Substitutions in a helical minibinder against a Rhodobacterales cyclic nucleotide-binding domain protein

This site asks a binder to cover a long, leucine-rich surface that is interrupted by charges of both signs. Burying the nonpolar stretches can favor binding, but a charge buried without a partner loses its water and gets little in return. The target is a cyclic nucleotide-binding domain-containing protein from Rhodobacterales, and the site is mostly helical, with strands at one end. The binder has 63 residues and meets it with two helices. All structures here are computed, and the effect of each sequence change is judged from how a predictive model rates the interface, with nothing measured.

Target sequence: MKSKKDINIWDPNEIVYKAGDKSVSAYLVLDGSAEIISADGVKLNSFGPNELFGEASLVLKSDRTVSVVAGPTGLSAKVISSANLRKRLQKDVFLSALVRKLETRLITANQKIDALSQKTKKSK

Starting binder sequence: MSEEEELDAELEQQRKDAREILEFAIEAFNNGDIDNAIFYYLIFLMIMFKIRMARERLRRYRS

Folding the sequences together gives this model.
């Protein structure tokens, strides 16, 4: 694997993020583990090398719904942000064209759904 | 075919067409290229979520 690295390293039991945080980056575990903890403090899951976490906030553009702490041996992970994804997408001509085509069709579909909703409100 | 039914069929076709991005992710994963596999997968998920939200909005309109 060859890439420019955006790698963060956490000490054992260090907080990666808390439920309610506005941060939205996803993380790909390289070493150690990420321990997933509910807003109520219950351990839900653990992620190890080559596993992805935090993607829900990145995909949904939403606040964190769970807390994550580094495991007992620490954690290193590659940081994946919306800006990194967008920048990388721009460099991939093939994928960019496909994504743009899909997004344009989706925008049109959403505009038609908006129009349906306005007709229903006006007629009722 | 009603406008609602046409929109539902269009959104289903968009979901099927977006599968090509998932295929790129799977190919990258099978080649051991985890970096590209994750990249394609996240792009796929972001598009799939937008399509799902549009389908949910259309469902709420019908119900």
């Amino acid at each position: 694997m060859k890439s420019k690295k955006d790698i963060n390293i956490w000490d054992p039991n260090e907080i990666v993020y808390k439920a309610g945080d506005k941060s939205v980056s996803a993380y790909l575990v390289l070493d150690g583990s990420a321990e997933i903890i509910s807003a109520d403090g219950v351990k839900l899951n653990s992620f190890g090398p080559n596993e992805l976490f935090g993607e829900a906030s990145l995909v949904l553009k939403s606040d964190r719904t769970v807390s994550v702490v580094a495991g007992p041996t620490g954690l290193s992970a590659k940081v994946i942000s919306s800006a990194n994804l967008r920048k990388r997408l721009q460099k991939d001509v093939f994928l960019s064209a496909l994504v743009r085509k899909l997004e344009t069709r989706l925008i049109t579909a959403n505009q038609k759904i908006d129009a349906l909703s306005q007709k229903t409100k006006k007629s009722k | 075919m009603s406008e609602e039914e046409e929109l539902d069929a269009e959104l289903e076709q968009q979901r099927k067409d977006a599968r090509e991005i998932l295929e790129f992710a799977i190919e990258a994963f099978n080649n051991g290229d985890i970096d590209n596999a994750i990249f394609y997968y996240l792009i796929f998920l972001m598009i799939m979520f937008k399509i799902r939200m549009a389908r949910e909005r259309l469902r709420r309109y019908r119900s």

The first variant combines E10A, Q14N and D17E in the binder's first helix with M46I in its second. E10 and D17 form salt bridges with target R105, Q14 hydrogen-bonds to that arginine's backbone and lies against target L106, and M46 rests on target V59. The variant scores above the starting design and becomes the running best, with all four substitutions carried forward. A10 gives up its salt bridge, while the longer E17 pairs with both K101 and R105 of the target. N14 hydrogen-bonds to target R105 and the backbone of L102. I46 stays on target V59, though binder I47 loses its contact with target V99. The extra reach of E17 may help, but no substitution can be credited alone.

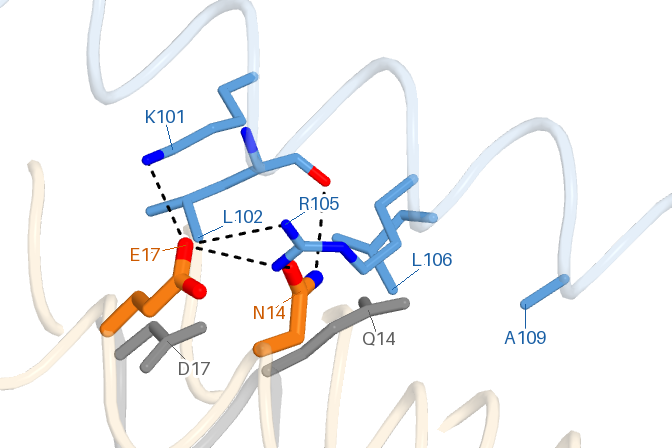
Q14N and D17E near target K101, L102 and R105, with old side chains in gray, new ones in orange and target residues in blue. Dashes in these pictures mark polar contacts in a single prediction; the text counts only contacts that most of the models share.

The second variant makes E3F, L7W, I51Y and Y61S. Binder E3 and Y61 both touch target L116, L7 sits against target A109 and K112, and I51 meets target L106. The result scores far below the running best. F3 adds contact with target K112 and W7 with target T108, but Y51 only grazes target L106 and S61 leaves L116. The added aromatic surface may not make up for the looser packing along the second helix.

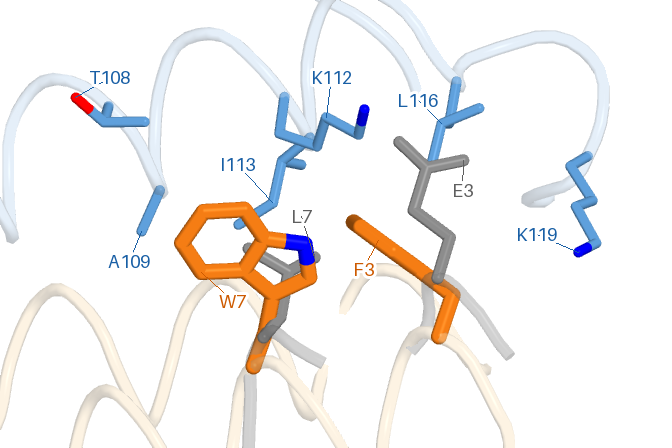
L7W and E3F beside target T108, A109, K112 and L116.

Next come L11Y, A18V, I43V and K50V. Binder L11 lies on target A109, A18 brushes target L102, I43 contacts target L85, and K50 pairs with target E103. This combination scores far below the running best. Y11 reaches target L106 and V18 settles against target L102, but V43 and V50 make only glancing contacts. Losing the salt bridge to E103 is one plausible cost among several.

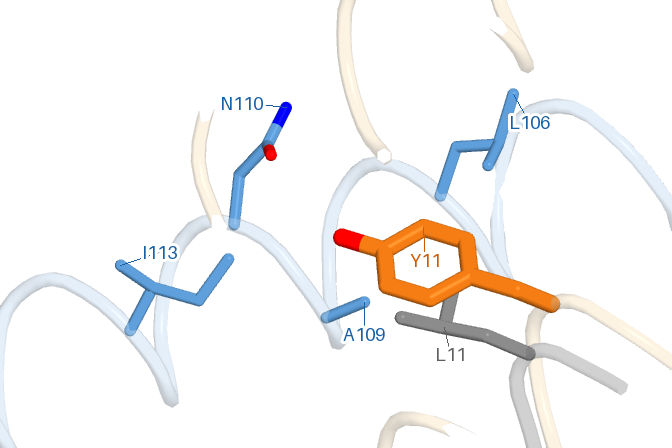
L11Y with target L106, A109, N110 and I113.

A54T changes a small binder residue that lightly touches target L106, N110 and I113. It scores below the running best. The binder is modelled in a different pose, where T54 has no consistent target contact. A side chain that branches close to the backbone may be too bulky for the original fit.

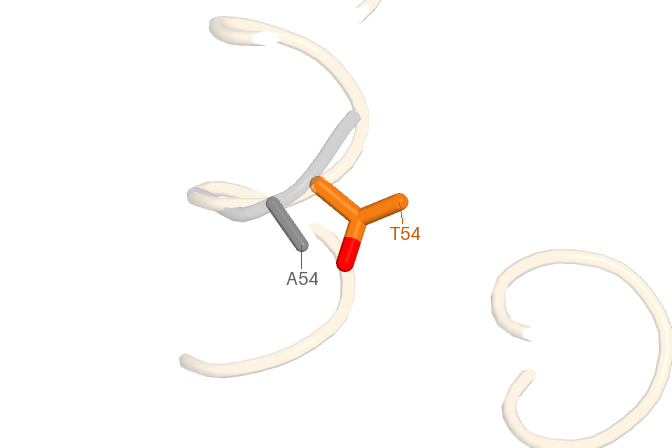
A54T in superposed models, with no target residue near enough to be drawn.

The fifth variant carries L11V, I38L, F39Y and R57D. Binder L11 touches target A109, and I38 touches target L28 and L52. F39 sits among target L85, R88, L89 and L95, while R57 hydrogen-bonds to target N110, lies along I113 and pairs with D114. The variant scores far below the running best, and the binder cannot be placed reliably. In the earlier pose, D57 would face another carboxylate and Y39 would bring a hydroxyl among leucines, so either could contribute.

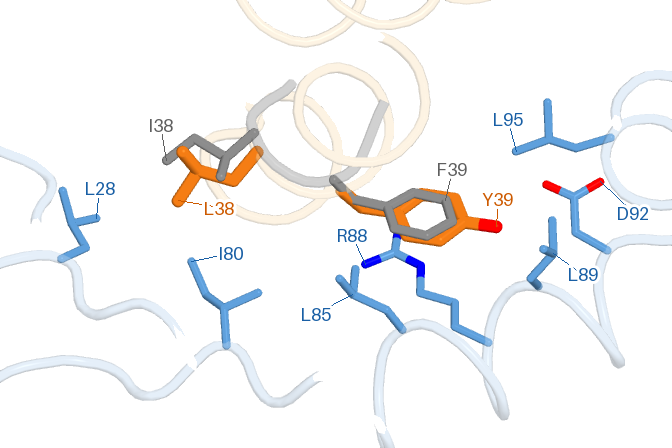
F39Y and I38L with target L28, L85, R88, L89 and L95.

K50D reverses the charge of the binder lysine that pairs with target E103. On its own it scores far below the running best, leaving no dependable model of how the binder sits. Exchanging an attraction for a repulsion is the likely reason. Together with the variant containing K50V, this suggests that E103 is best met by a positive partner.

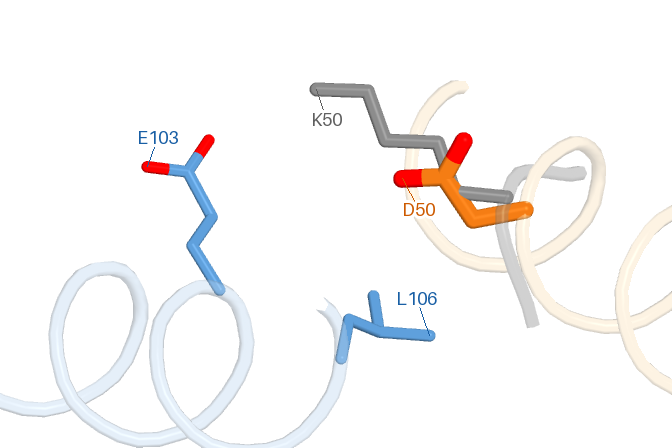
K50D in superposed models, beside target E103 and L106.

N14E replaces the binder asparagine that hydrogen-bonds to target R105 and the backbone of L102. It scores about level with the running best and is not kept. E14 still lies against both residues, but without the hydrogen bonds, and it forms no salt bridge with the arginine. Those bonds appear dispensable, at least when glutamate fills the space.

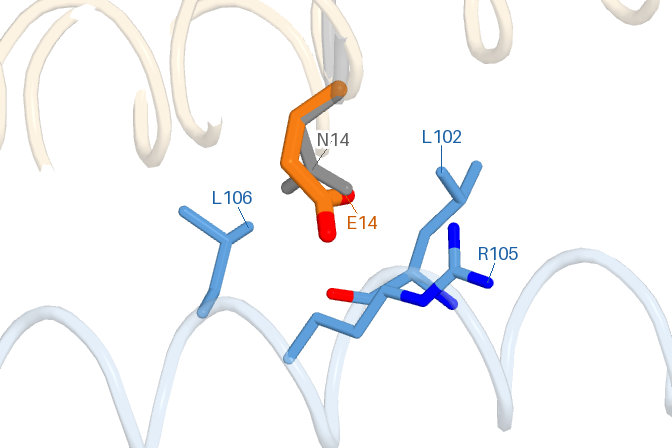
N14E next to target L102, R105 and L106.

E3M alters a residue near the binder's N terminus that touches target L116. The variant scores much the same as the running best, which stays in place. M3 makes the same contact. This peripheral position is probably exposed enough that trading a charge for a nonpolar chain matters little.

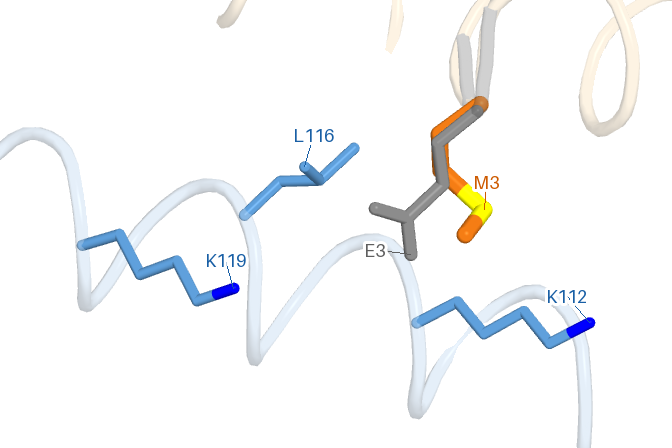
E3M near target K112, L116 and K119.

The ninth variant groups E3L, I21F, F39A and L58F. Binder E3 touches target L116, I21 rests on target L95 and L98, F39 fills the patch around target L85 and L89, and binder L58 meets target I113. Together they score far below the running best, with no trustworthy placement of the binder. Removing the F39 ring would leave a sizeable hollow, although the new rings at 21 and 58 could also crowd their neighbors.

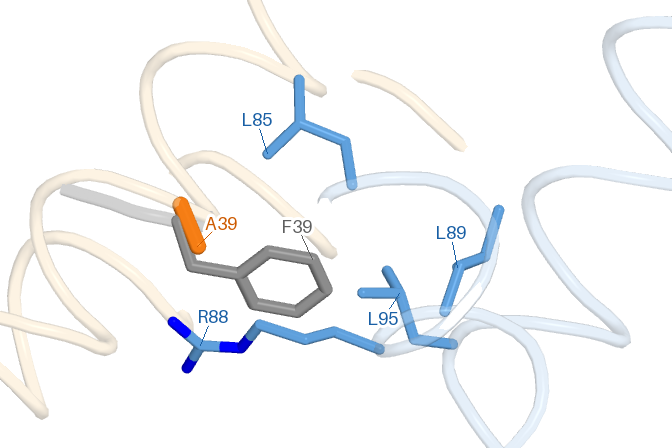
F39A in superposed models, among target L85, R88, L89 and L95.

A54V returns to the binder alanine that skims target L106, N110 and I113. It scores below the running best. The pose changes, and V54 ends up just touching target N45, away from its former neighbors. Valine resembles threonine in shape but has no hydroxyl, so their shared result points toward bulk or branching as the difficulty, more than polarity.

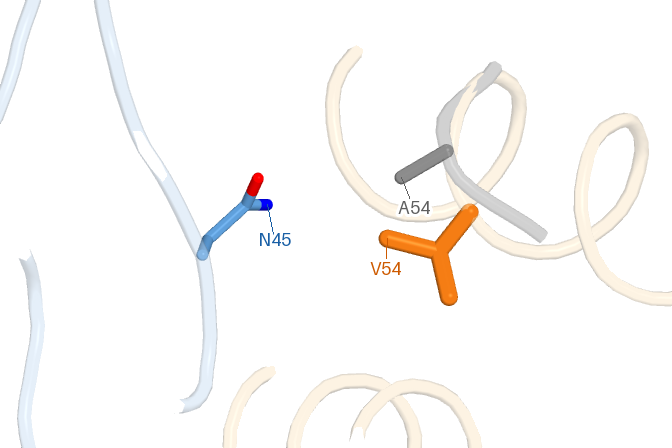
A54V in superposed models, with target N45.

I38A shortens the binder side chain that lies on L28 and L52 in the target's strands. It scores above the running best and is carried forward. A38 retains only the contact with L28, but binder L42, one helical turn away, now also reaches target A26, E55 and L58. The smaller residue may let the helix settle so that L42 fits more fully. A substitution can thus give up a contact of its own while a neighbor gains more.

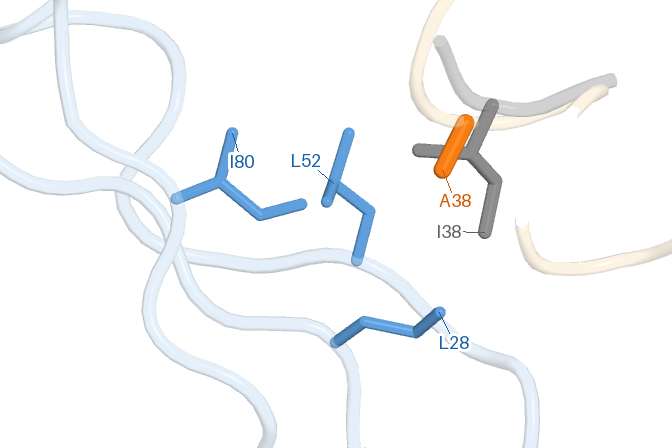
I38A against target L28, L52 and I80.

F24W enlarges the binder ring that rests on target L95. The variant scores below the running best, which now includes A38. W24 keeps that contact and adds target F94 and L98. These contacts do not explain the decline, and they show that touching more of the target need not improve a prediction.

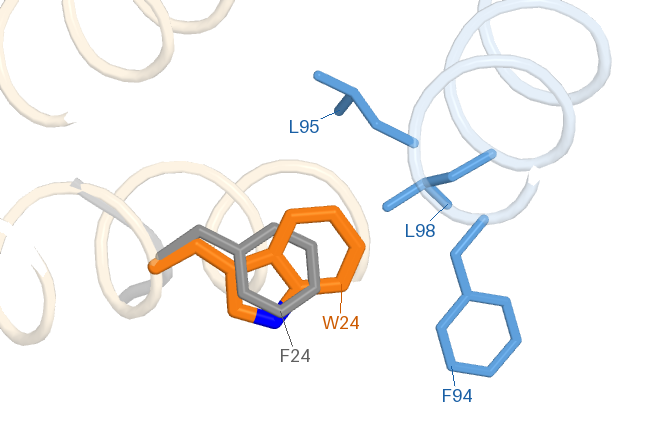
F24W with target F94, L95 and L98.

L42T changes the binder leucine enclosed by target A26, L52, E55, L58, I80 and L85. This single substitution scores far below the running best. T42 holds on only to I80 and L85, and new contacts made by binder A10, I43 and K50 do not compensate. Threonine is shorter and more polar, so it probably leaves a largely hydrophobic pocket underfilled.

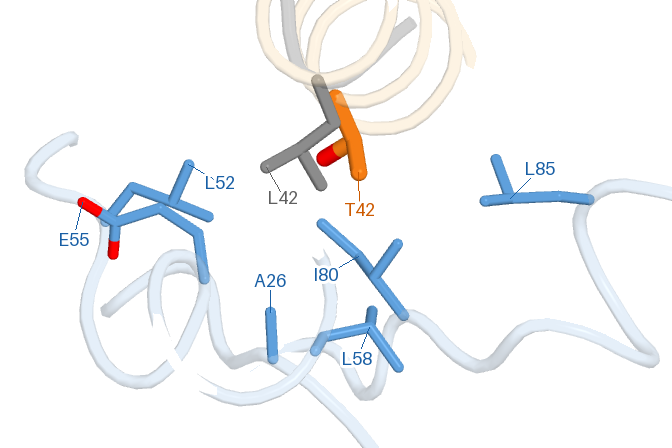
L42T among target A26, L52, E55, L58, I80 and L85.

The fourteenth variant brings together L7I, E17K, L42K and I46M. Binder L7 contacts target A109 and K112, E17 pairs with target K101 and R105, L42 occupies the pocket just described, and I46 lies on target V59. It scores far below the running best, and the binder's position is left uncertain. In the earlier pose, K17 would face two positive charges and K42 would put a charge in a mostly nonpolar pocket. Both are plausible costs, but their shares cannot be separated.

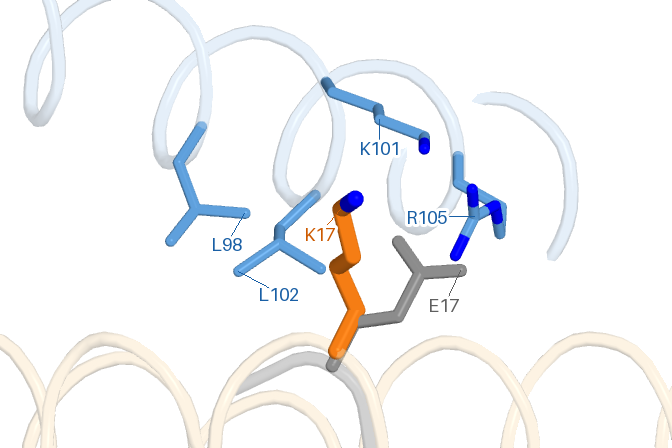
E17K in superposed models, near target K101, L102 and R105.

F49H swaps the binder ring that lies across target V59 and L60. It scores roughly even with the running best and is not adopted. H49 preserves both contacts, and binder K50 picks up target L106. A smaller, more polar ring seems able to cover this patch about as well.

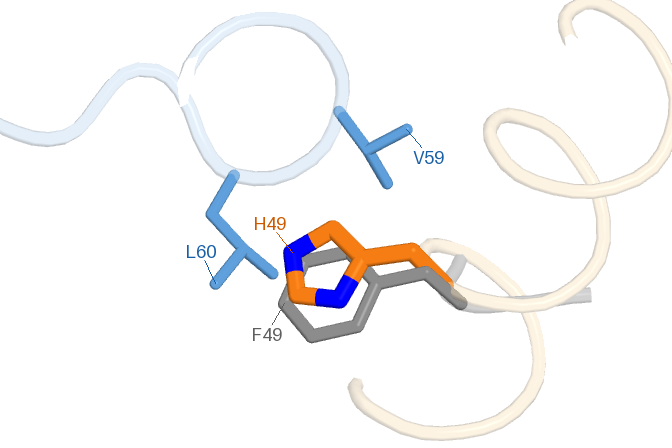
F49H beside target V59 and L60.

The sixteenth variant makes E17Q, F24L, F39T and R57L. Binder E17 pairs with target K101 and R105, F24 touches target L95, F39 sits among target L85, R88, L89 and L95, and R57 engages target N110, I113 and D114. The set scores far below the running best. Q17 offers only a hydrogen bond to R105, T39 retains only R88, and L24 and L57 make faint contacts. Binder D35 also loses its salt bridge to target R88. Charge pairing and aromatic packing diminish together, and either may account for the drop.

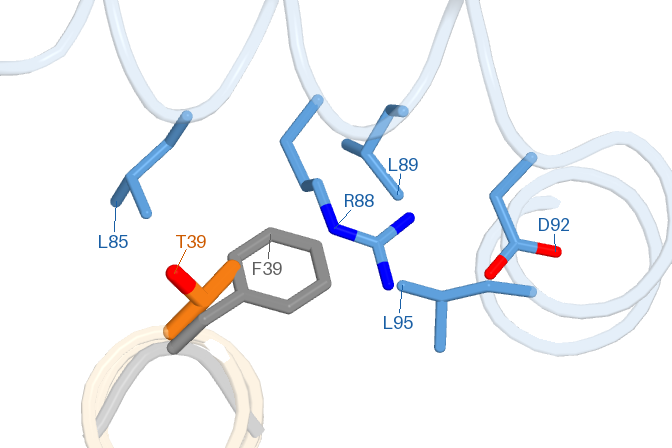
F39T with target L85, R88, L89 and L95.

The best design overall is the I38A variant, which also carries E10A, Q14N, D17E and M46I. It scores far above the start, and its interface is predicted with confidence.

Final binder sequence: MSEEEELDAALEQNRKEAREILEFAIEAFNNGDIDNAAFYYLIFLIIMFKIRMARERLRRYRS

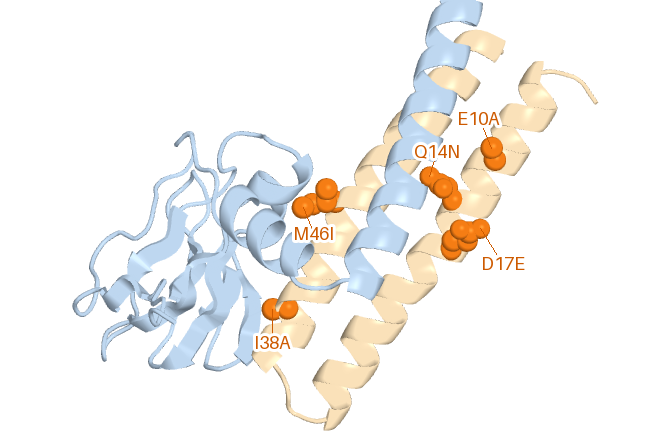
The whole final complex, with the target in pale blue, the binder in pale orange and side chains that differ from the start as orange spheres.

The predictions favor a binder that fills the target's hydrophobic recesses and matches the charges between them. The clearest evidence comes from single substitutions. These favor leucine at binder position 42, in the pocket by target L52, I80 and L85, and lysine at 50, facing target E103. They also favor alanine over isoleucine at 38, and over threonine or valine at 54. Phenylalanine at 39 on the target's leucine cluster, glutamate at 17 by target K101 and R105, and arginine at 57 by target D114 look worth keeping, although they were changed only in groups. There is some latitude at binder positions 3, 14 and 49, where methionine, glutamate and histidine respectively make little difference. The predictions argue against like charges facing each other, a short polar residue at 42, tryptophan at 24, and branched side chains at 54.